A tyrosine sits on a helix of the target, among the hydrophobic side chains and arginines that line the binding site. The target is an RNA polymerase sigma factor from Lacticaseibacillus, possibly just one domain of it, and the binder is a 72-residue minibinder with three helices. Every structure here, and every effect on binding, is computed rather than measured.

Target sequence: MATDQAAFAFYLQHQRVVYYALSRLGVRPQTPDYQDLRQEGMLLYLAYYQQYEEPLNQPAAVQKFNRLAGKMVYLGLLQHRLKWQRRQALEQTAGEQWHQAAAMTGARQASSMSSVLVAEALTALAARLTPGERTILALRYGEQLSNREIALHLNLSPQRVNAVRRQIAVKYLTWQAEQ

Starting binder: DEHARRFRRPAGLAARMIAEQRAQATTGRQEDQVIDSILMLLYAVLVGERGEPRRASALLEELMEKIVRDAQ

Folding the sequences together gives this model.
């Protein structure tokens, strides 16, 4: 029963499986969609890892797994591209009205209900952050300032910056408990 | 639109990883790591919602890498 942390750690050790699958499909790093397809391949790899039932505690078992995973990622990426090409063809033949209706339908099919509900709830929570809270987030993660540098920039004590950080975290934990 | 929403699946994965990180936290340093992970998640969501889903996805992958490093 692998945790999500363990699955992602395993993927980080074997990322080349995804890169190789992309190469086999003729997807090159300079294409505009490369990172989108790479991320899809990552998610396919993680899904296959989590359903795989054999132990992965020996190098030979890991090699066997990665051969199978490489095939599964390749086929999943190929299937993803064929689905996208079909959508583009329908847009060309059906016009704007069909495109709008199909986009609404596709949005409901795009991901698992659990992941969609989490993301929508997180969006609502993020919308309730104060301007000051948003500023601290943008300085810390967008501009890469330390908490001390943020305090200096905003003319606040470091203790006050840490209090705001905790207030944001409390909002998240309160939201999580209500789910 | 699938492009606009593509950060949602990694956001859900990151949120589950934070819950695991939180359950394992026993020290003040580990609690601060959890706080930092929560804040990174919320920032990534804000970036995605303002129309930068690729940047949001990159931030979420960085967050998941951080969570793995925190466990080491």
């Amino acid at each position: 029963m692998a945790t999500d942390q363990a699955a992602f750690a395993f993927y980080l050790q074997h990322q080349r499986v995804v890169y190789y699958a992309l190469s086999r499909l003729g997807v090159r790093p300079q294409t505009p969609d490369y990172q989108d397809l790479r991320q899809e391949g990552m998610l396919l790899y993680l899904a296959y890892y989590q359903q795989y039932e054999e132990p992965l505690n020996q190098p030979a078992a890991v090699q066997k797994f990665n051969r199978l995973a490489g095939k599964m990622v390749y086929l999943g990426l190929l299937q993803h591209r064929l689905k996208w090409q079909r959508r583009q063809a329908l847009e060309q033949t059906a016009g704007e009205q069909w495109h709008q209706a199909a986009a609404m339908t596709g949005a409901r099919q795009a991901s698992s209900m659990s992941s969609v509900l989490v993301a929508e709830a997180l969006t609502a929570l993020a919308a309730r952050l104060t301007p000051g809270e948003r500023t601290i987030l943008a300085l810390r993660y967008g501009e890469q300032l330390s908490n001390r540098e943020i305090a200096l920039h905003l003319n606040l004590s470091p203790q006050r910056v840490n209090a705001v950080r905790r207030q944001i975290a409390v909002k998240y934990l309160t939201w999580q408990a209500e789910q | 639109d699938e492009h606009a929403r593509r950060f949602r699946r990694p956001a859900g994965l990151a949120a589950r990883m934070i819950a695991e990180q939180r359950a394992q936290a026993t020290t003040g340093r580990q609690e601060d790591q959890v706080i930092d992970s929560i804040l990174m998640l919320l920032y990534a969501v804000l970036v995605g919602e303002r129309g930068e889903p690729r940047r949001a996805s990159a931030l979420l992958e960085e967050l998941m890498e951080k969570i793995v490093r925190d466990a080491q």

That tyrosine is the target's Tyr141, and the binder's second helix lies against it. The first and third helices meet the region around the target's Asp4, Phe8 and Gln39. Each step makes several swaps in the incumbent, the best design so far. Swapped residues always belong to the binder, and the partners they touch to the target.

The run begins with Arg6Lys + Arg54Glu + Glu61Phe. Both arginines form salt bridges with the target's Asp36, while Glu61, on the third helix, pairs with Arg38, hydrogen-bonds to Gln39 and touches Met42. Predicted binding is about the same, so the starting design stays. Lys6 keeps its bridge, Glu54 loses contact, and Phe61 settles against Phe8, Tyr11, Leu12 and Met42. New hydrophobic packing may offset the lost charge pairs.

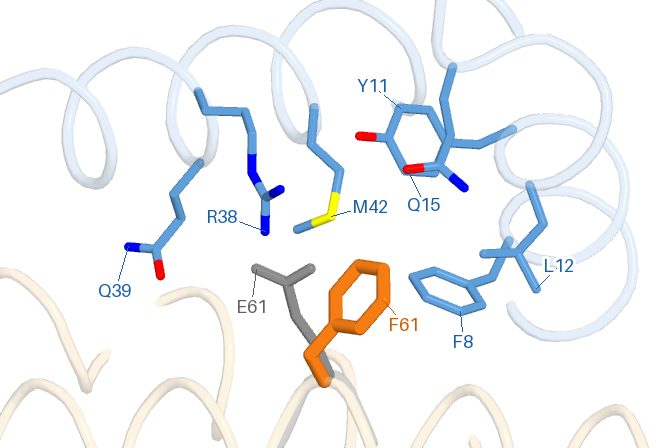
Glu61Phe near the target's Phe8, Tyr11, Leu12 and Met42, with the old side chain gray, the new one orange and target residues blue. Dashes in these pictures mark polar contacts in a single prediction; the text goes by what most predictions agree on, which may be fewer bonds.

Next comes Arg5Asn + Asp36Trp + Tyr43Val. Arg5 has no steady partner, but the binder's Asp36 bridges Arg140 and Arg165 and hydrogen-bonds to Tyr141, and Tyr43 rests on Leu137, Ala138, Tyr141 and Gly142. The variant is predicted to bind far worse. It cannot be placed reliably, so there are no new contacts to read. Putting a bulky ring where an acid meets arginines, while shrinking a nearby aromatic, plausibly undoes the second helix's fit.

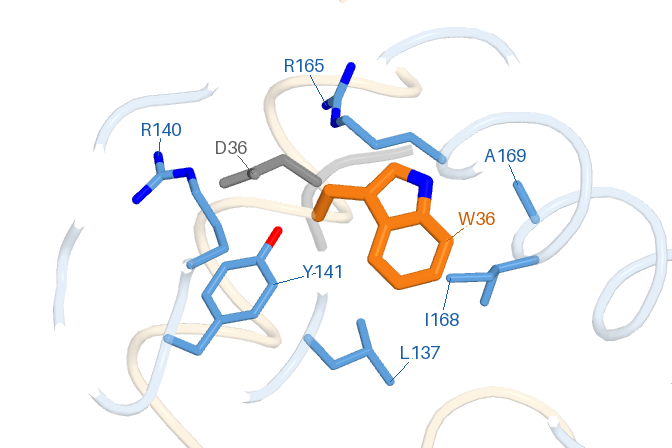
Asp36Trp, laid onto the earlier design's pose, near the target's Arg140, Tyr141 and Arg165.

In Arg22Met + Leu46Ala + Glu49Lys, the outgoing Arg22 leans on Leu173, Leu46 on Ala126 and Arg134, and Glu49 hydrogen-bonds to Thr123. This is a poorer predicted binder. Met22 still reaches Leu173, but Ala46 only grazes Ala126, and Lys49 touches Thr123 without the hydrogen bond. The space left by the leucine is a likely cost.

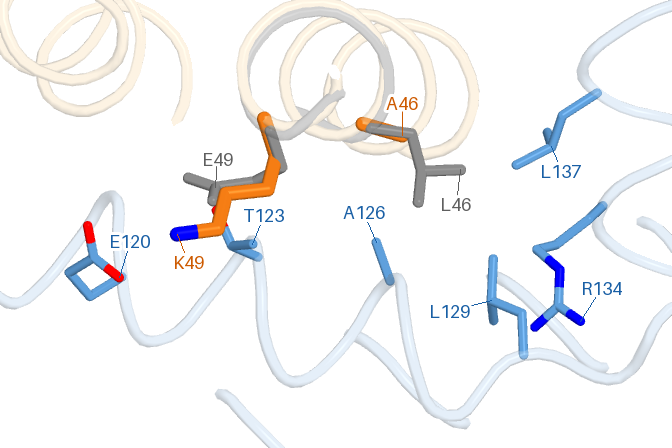
Leu46Ala and Glu49Lys with the target's Thr123, Ala126 and Arg134.

The fourth step is His3Arg + Tyr43Phe + Glu49Leu. His3 hardly reaches the target's Asp36 and Trp84, Tyr43 covers the patch from Leu137 to Gly142, and Glu49 has its bond to Thr123. The design is predicted to bind better and becomes the incumbent. Arg3 lies against Trp84, Phe43 keeps the tyrosine's contacts, and Leu49 packs against Thr123. Shedding a hydroxyl and a charge may make the second helix cheaper to bury, though the arginine could equally contribute.

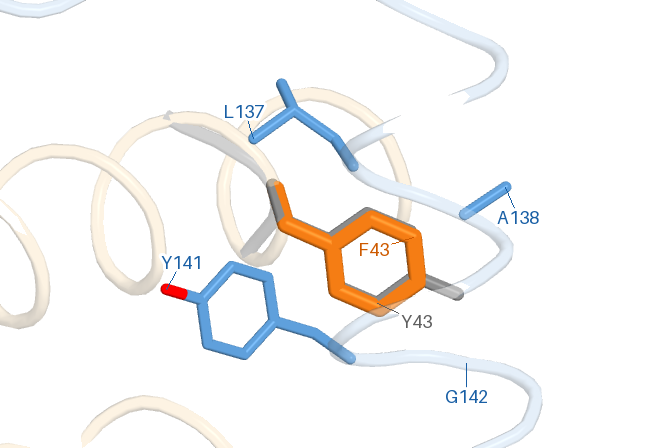
Tyr43Phe against the target's Leu137, Ala138, Tyr141 and Gly142.

On that background, Leu46Phe + Glu65Gln + Val68Phe alters the leucine between Ala126 and Arg134 and two third-helix residues, Glu65 on Phe8 and Leu12, and Val68 on Ala9 and Leu12. The model predicts worse binding. Phe68 adds Phe8, but Gln65 lets go of Leu12 and Phe46 of Ala126. Designs with a smaller and a larger residue at 46 have now both slipped, suggesting that leucine is about the size this spot accepts.

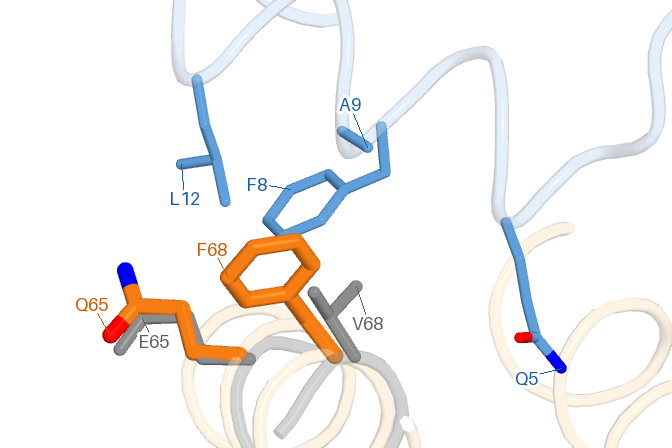
Val68Phe and Glu65Gln beside the target's Phe8, Ala9 and Leu12.

Glu2Leu + Arg16Asp + Arg54Asp follows. Glu2 only brushes Arg87, whereas Arg16, on the first helix, pairs with Asp4 and hydrogen-bonds to Ser115, and Arg54 pairs with the target's Asp33 and Asp36. The result is a poorer predicted binder. Leu2 and Asp54 find no steady partner, and Asp16 sits close to Asp4. That switch from attraction to repulsion is the likelier culprit, since an acid at 54 is tolerated in the first step.

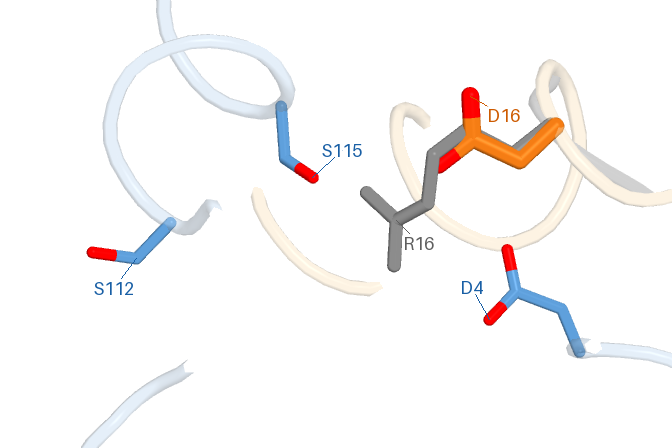
Arg16Asp near the target's Asp4 and Ser115.

Glu2Ala + Arg8Glu + Gln21Glu stays within the first helix. Glu2 and Gln21 have only glancing contact with Arg87 and Gln5, respectively, while Arg8 lies on Ala119 and bridges Glu120. This combination is predicted to bind worse. Ala2 loses touch, Glu21 remains marginal, and Glu8 keeps Ala119 without the bridge. Added negative charge near an acidic target residue may be what hurts.

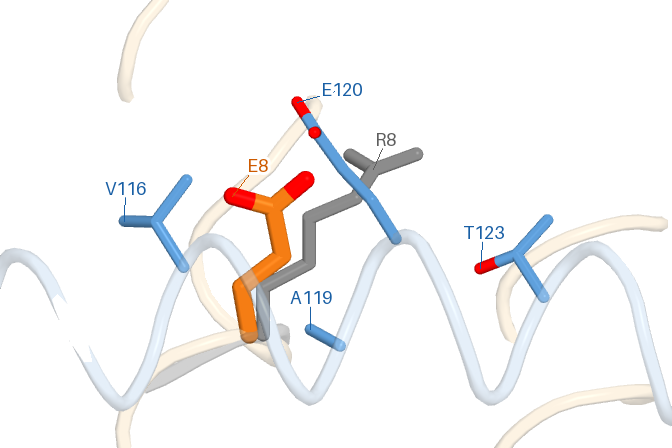
Arg8Glu near the target's Ala119 and Glu120.

Then comes Pro10Leu + Glu20His + Phe43Met. Pro10 touches Gln39, Glu20 hydrogen-bonds to the backbone of Asp4 and Gln5 despite Asp4's nearby charge, and Phe43 covers its patch beside Tyr141. Predicted binding hardly moves, and the incumbent stands. Leu10 reaches the target's Leu43 instead, His20 retains only Gln5, and Met43 keeps Leu137, Ala138 and Tyr141. A large, flexible hydrophobe seems a workable substitute for the ring.

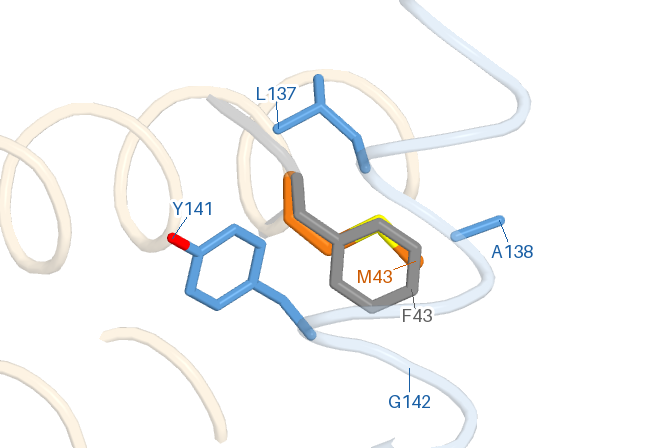
Phe43Met against the target's Leu137, Ala138, Tyr141 and Gly142.

Arg8Leu + Glu20Tyr + Gln21His revisits Arg8 with its bridge to Glu120, Glu20 with its backbone hydrogen bonds, and Gln21 at the fringe of Gln5. The variant is neither a better nor a poorer predicted binder, and is set aside. Leu8 holds Ala119, Tyr20 lies on Thr3 and Gln5, and His21 has no steady contact. The binder's Arg5 takes over the bridge to Glu120, which may explain why Arg8 can be spared here.

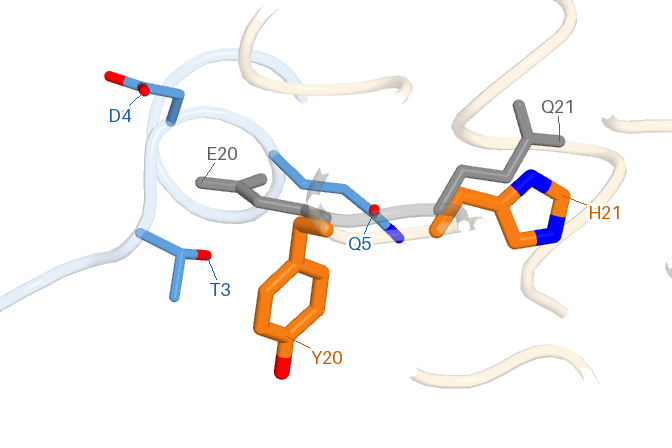
Glu20Tyr and Gln21His beside the target's Thr3, Asp4 and Gln5.

Along the second helix, Ile38Leu + Leu42Ser + Leu49Ser replaces residues resting on Ala169, Tyr172 and Leu173 (position 38), Leu125 (42) and Thr123 (49). The design is predicted to bind worse. Leu38 keeps the same partners, but Ser42 merely skims Leu137, Ile168 and Tyr172, and Ser49 shifts to Leu122. Small polar side chains probably cover this greasy surface poorly.

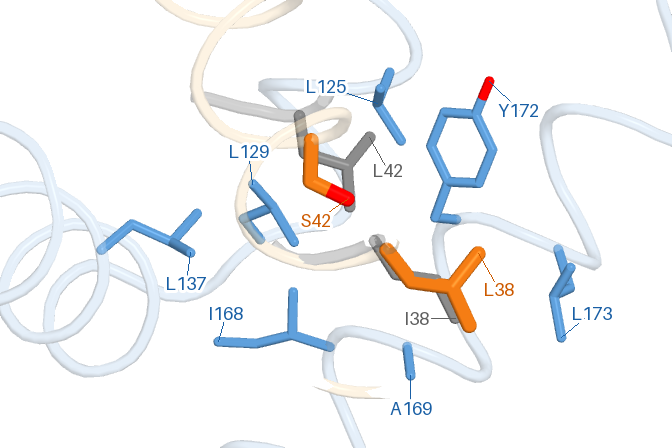
Ile38Leu and Leu42Ser among the target's Leu125, Leu137, Ile168, Ala169, Tyr172 and Leu173.

With Glu2Asp + Asp32Tyr + Met40Tyr, the residues going out are the peripheral Glu2 near Arg87, Asp32, paired with Arg165, and Met40, lying on Tyr141. A poorer predicted binder results. Asp2 has no steady partner, Tyr40 stays on Tyr141, and Tyr32 hydrogen-bonds to Asn147. That bond is presumably thin compensation for the salt bridge, especially as the binder's Ile35 also leaves Arg165.

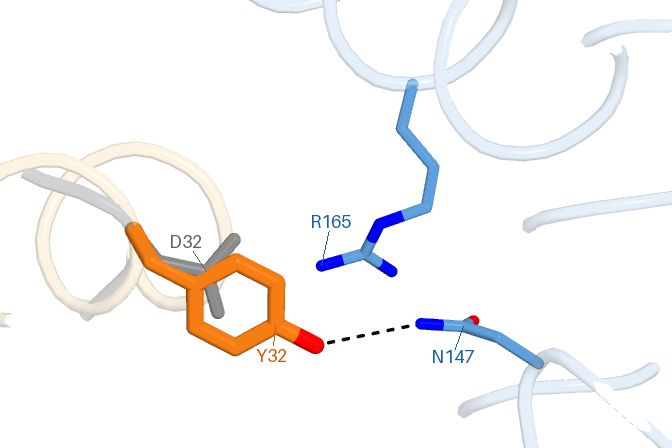
Asp32Tyr with the target's Asn147 and Arg165.

The next step, Arg8Glu + Leu42Val + Phe43Gly, takes Arg8 from Ala119 and Glu120, Leu42 from Leu125, and Phe43 from the patch beside Tyr141. Binding is predicted to be worse. Glu8 loses contact, Val42 moves to Leu137 and Tyr172, and Gly43 scarcely touches anything. The binder's Asp32 also trades Arg165 for Arg166, hinting that the helix shifts. Glycine leaves the patch bare and tends to weaken helices, though the acid at 8 may share the blame.

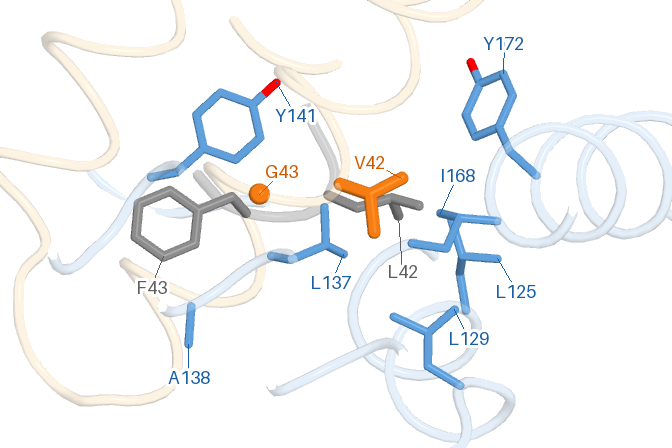
Leu42Val and Phe43Gly near the target's Leu125, Leu137, Tyr141 and Tyr172.

In Arg22Lys + Leu39Asp + Arg55Lys, Arg22 rests on Leu173, Arg55 just reaches Gly142, and Leu39, midway along the second helix, nestles among Leu137, Tyr141, Arg165 and Ile168. The variant is predicted to bind worse. Lys22 keeps Leu173 and Lys55 loses contact. Asp39 does bridge Arg165, but the binder's Asp32 loses that arginine and its Asp36 loses Arg140. The new acid seems to compete for a partner already engaged, while placing a charge in mostly hydrophobic surroundings.

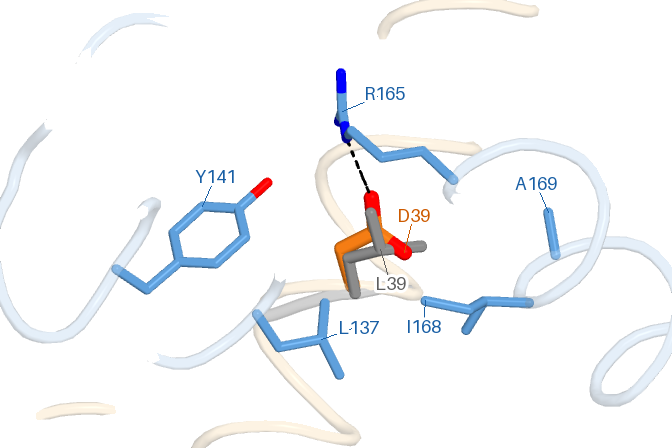
Leu39Asp among the target's Leu137, Tyr141, Arg165 and Ile168.

Pro10Met + Leu13Ile + Leu39Asn changes the same leucine in its pocket by Tyr141, along with Pro10 on Gln39 and Leu13 on Asp4. This is a better predicted binder, and it takes over as incumbent. Met10 spans the target's Gln39, Met42 and Leu43, and Ile13 stays on Asp4. Asn39 keeps Leu137, Tyr141 and Ile168 and hydrogen-bonds to the backbone of Arg165. A neutral amide may suit the pocket by bonding without burying a charge, but methionine's wider reach could matter as much.

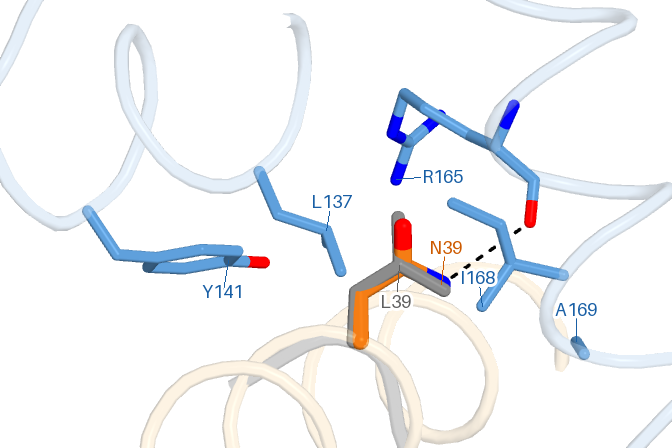
Leu39Asn among the target's Leu137, Tyr141, Arg165 and Ile168.

From there, Arg5Glu + Ile38Leu + Glu65Asp alters Arg5, close to the like-charged Arg87, Ile38 on Ala169, Tyr172 and Leu173, and Glu65 on Phe8. Predicted binding is essentially unchanged, so the incumbent remains. Glu5 makes no steady contact, Asp65 grazes Phe8 and Leu12, and Leu38 again matches isoleucine's contacts. Its tolerance here suggests that the serines caused the earlier loss with Ile38Leu.

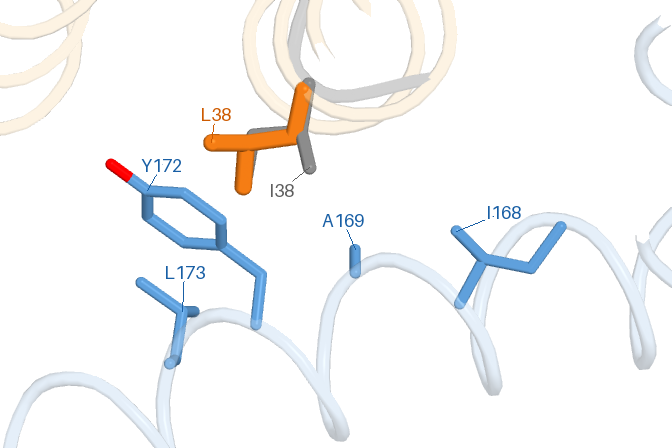
Ile38Leu against the target's Ala169, Tyr172 and Leu173.

Arg6Tyr + Ile35Ser + Glu61Tyr involves all three helices. Arg6 now bridges the target's Asp36 and Glu40 and hydrogen-bonds to Gln39. Ile35 lies on Arg165, Arg166 and Ala169, and Glu61 engages Phe8, Arg38, Gln39 and Met42. The design is predicted to bind worse. Tyr6 hydrogen-bonds to His80 and Tyr61 to Gln15, but the salt bridges are gone, and Ser35 is left just skimming Ala169. Since a ring at 61 is tolerated earlier, positions 6 and 35 are the stronger suspects.

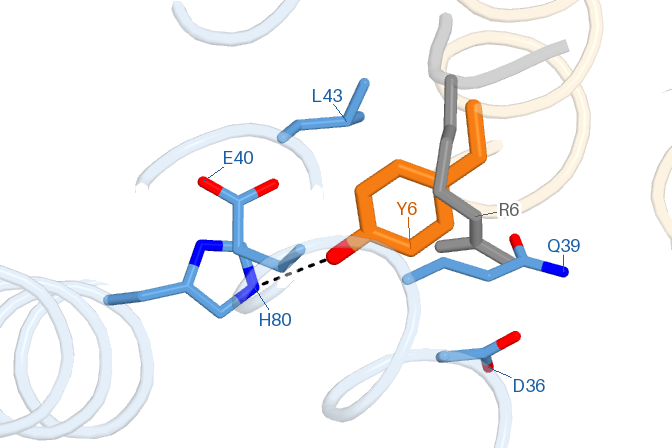
Arg6Tyr near the target's Asp36, Gln39, Glu40 and His80.

The best design overall carries His3Arg + Tyr43Phe + Glu49Leu and Pro10Met + Leu13Ile + Leu39Asn. It is predicted to bind far better than the start, with a confidently modelled interface, although no swap is ever tested alone.

Final binder: DERARRFRRMAGIAARMIAEQRAQATTGRQEDQVIDSINMLLFAVLVGLRGEPRRASALLEELMEKIVRDAQ

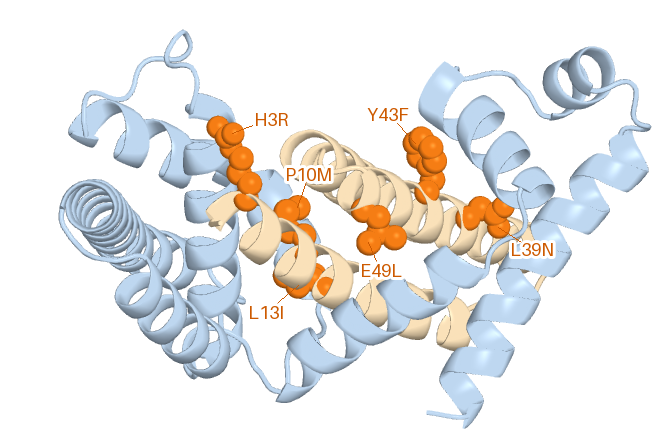
The final complex, with the target pale blue, the binder pale orange and side chains that differ from the start as orange spheres.

For this target, the predictions favor a second helix with substantial hydrophobic side chains at binder positions 35, 38, 42, 43, 46 and 49, including phenylalanine or methionine at 43 and leucine at 46. They favor acids at 32 and 36 facing the target's Arg165, and asparagine at 39 beside its Tyr141. Elsewhere, they favor positive charge at binder positions 6 and 16, opposite the target's Asp36, Glu40 and Asp4, with arginine at 3 and methionine at 10 as part of the improved sets. Binder positions 20 and 61 appear more forgiving. The things to avoid are small residues on the second helix's hydrophobic face, bulky rings in place of its acids, and negative charge at binder positions 8, 16 or 39.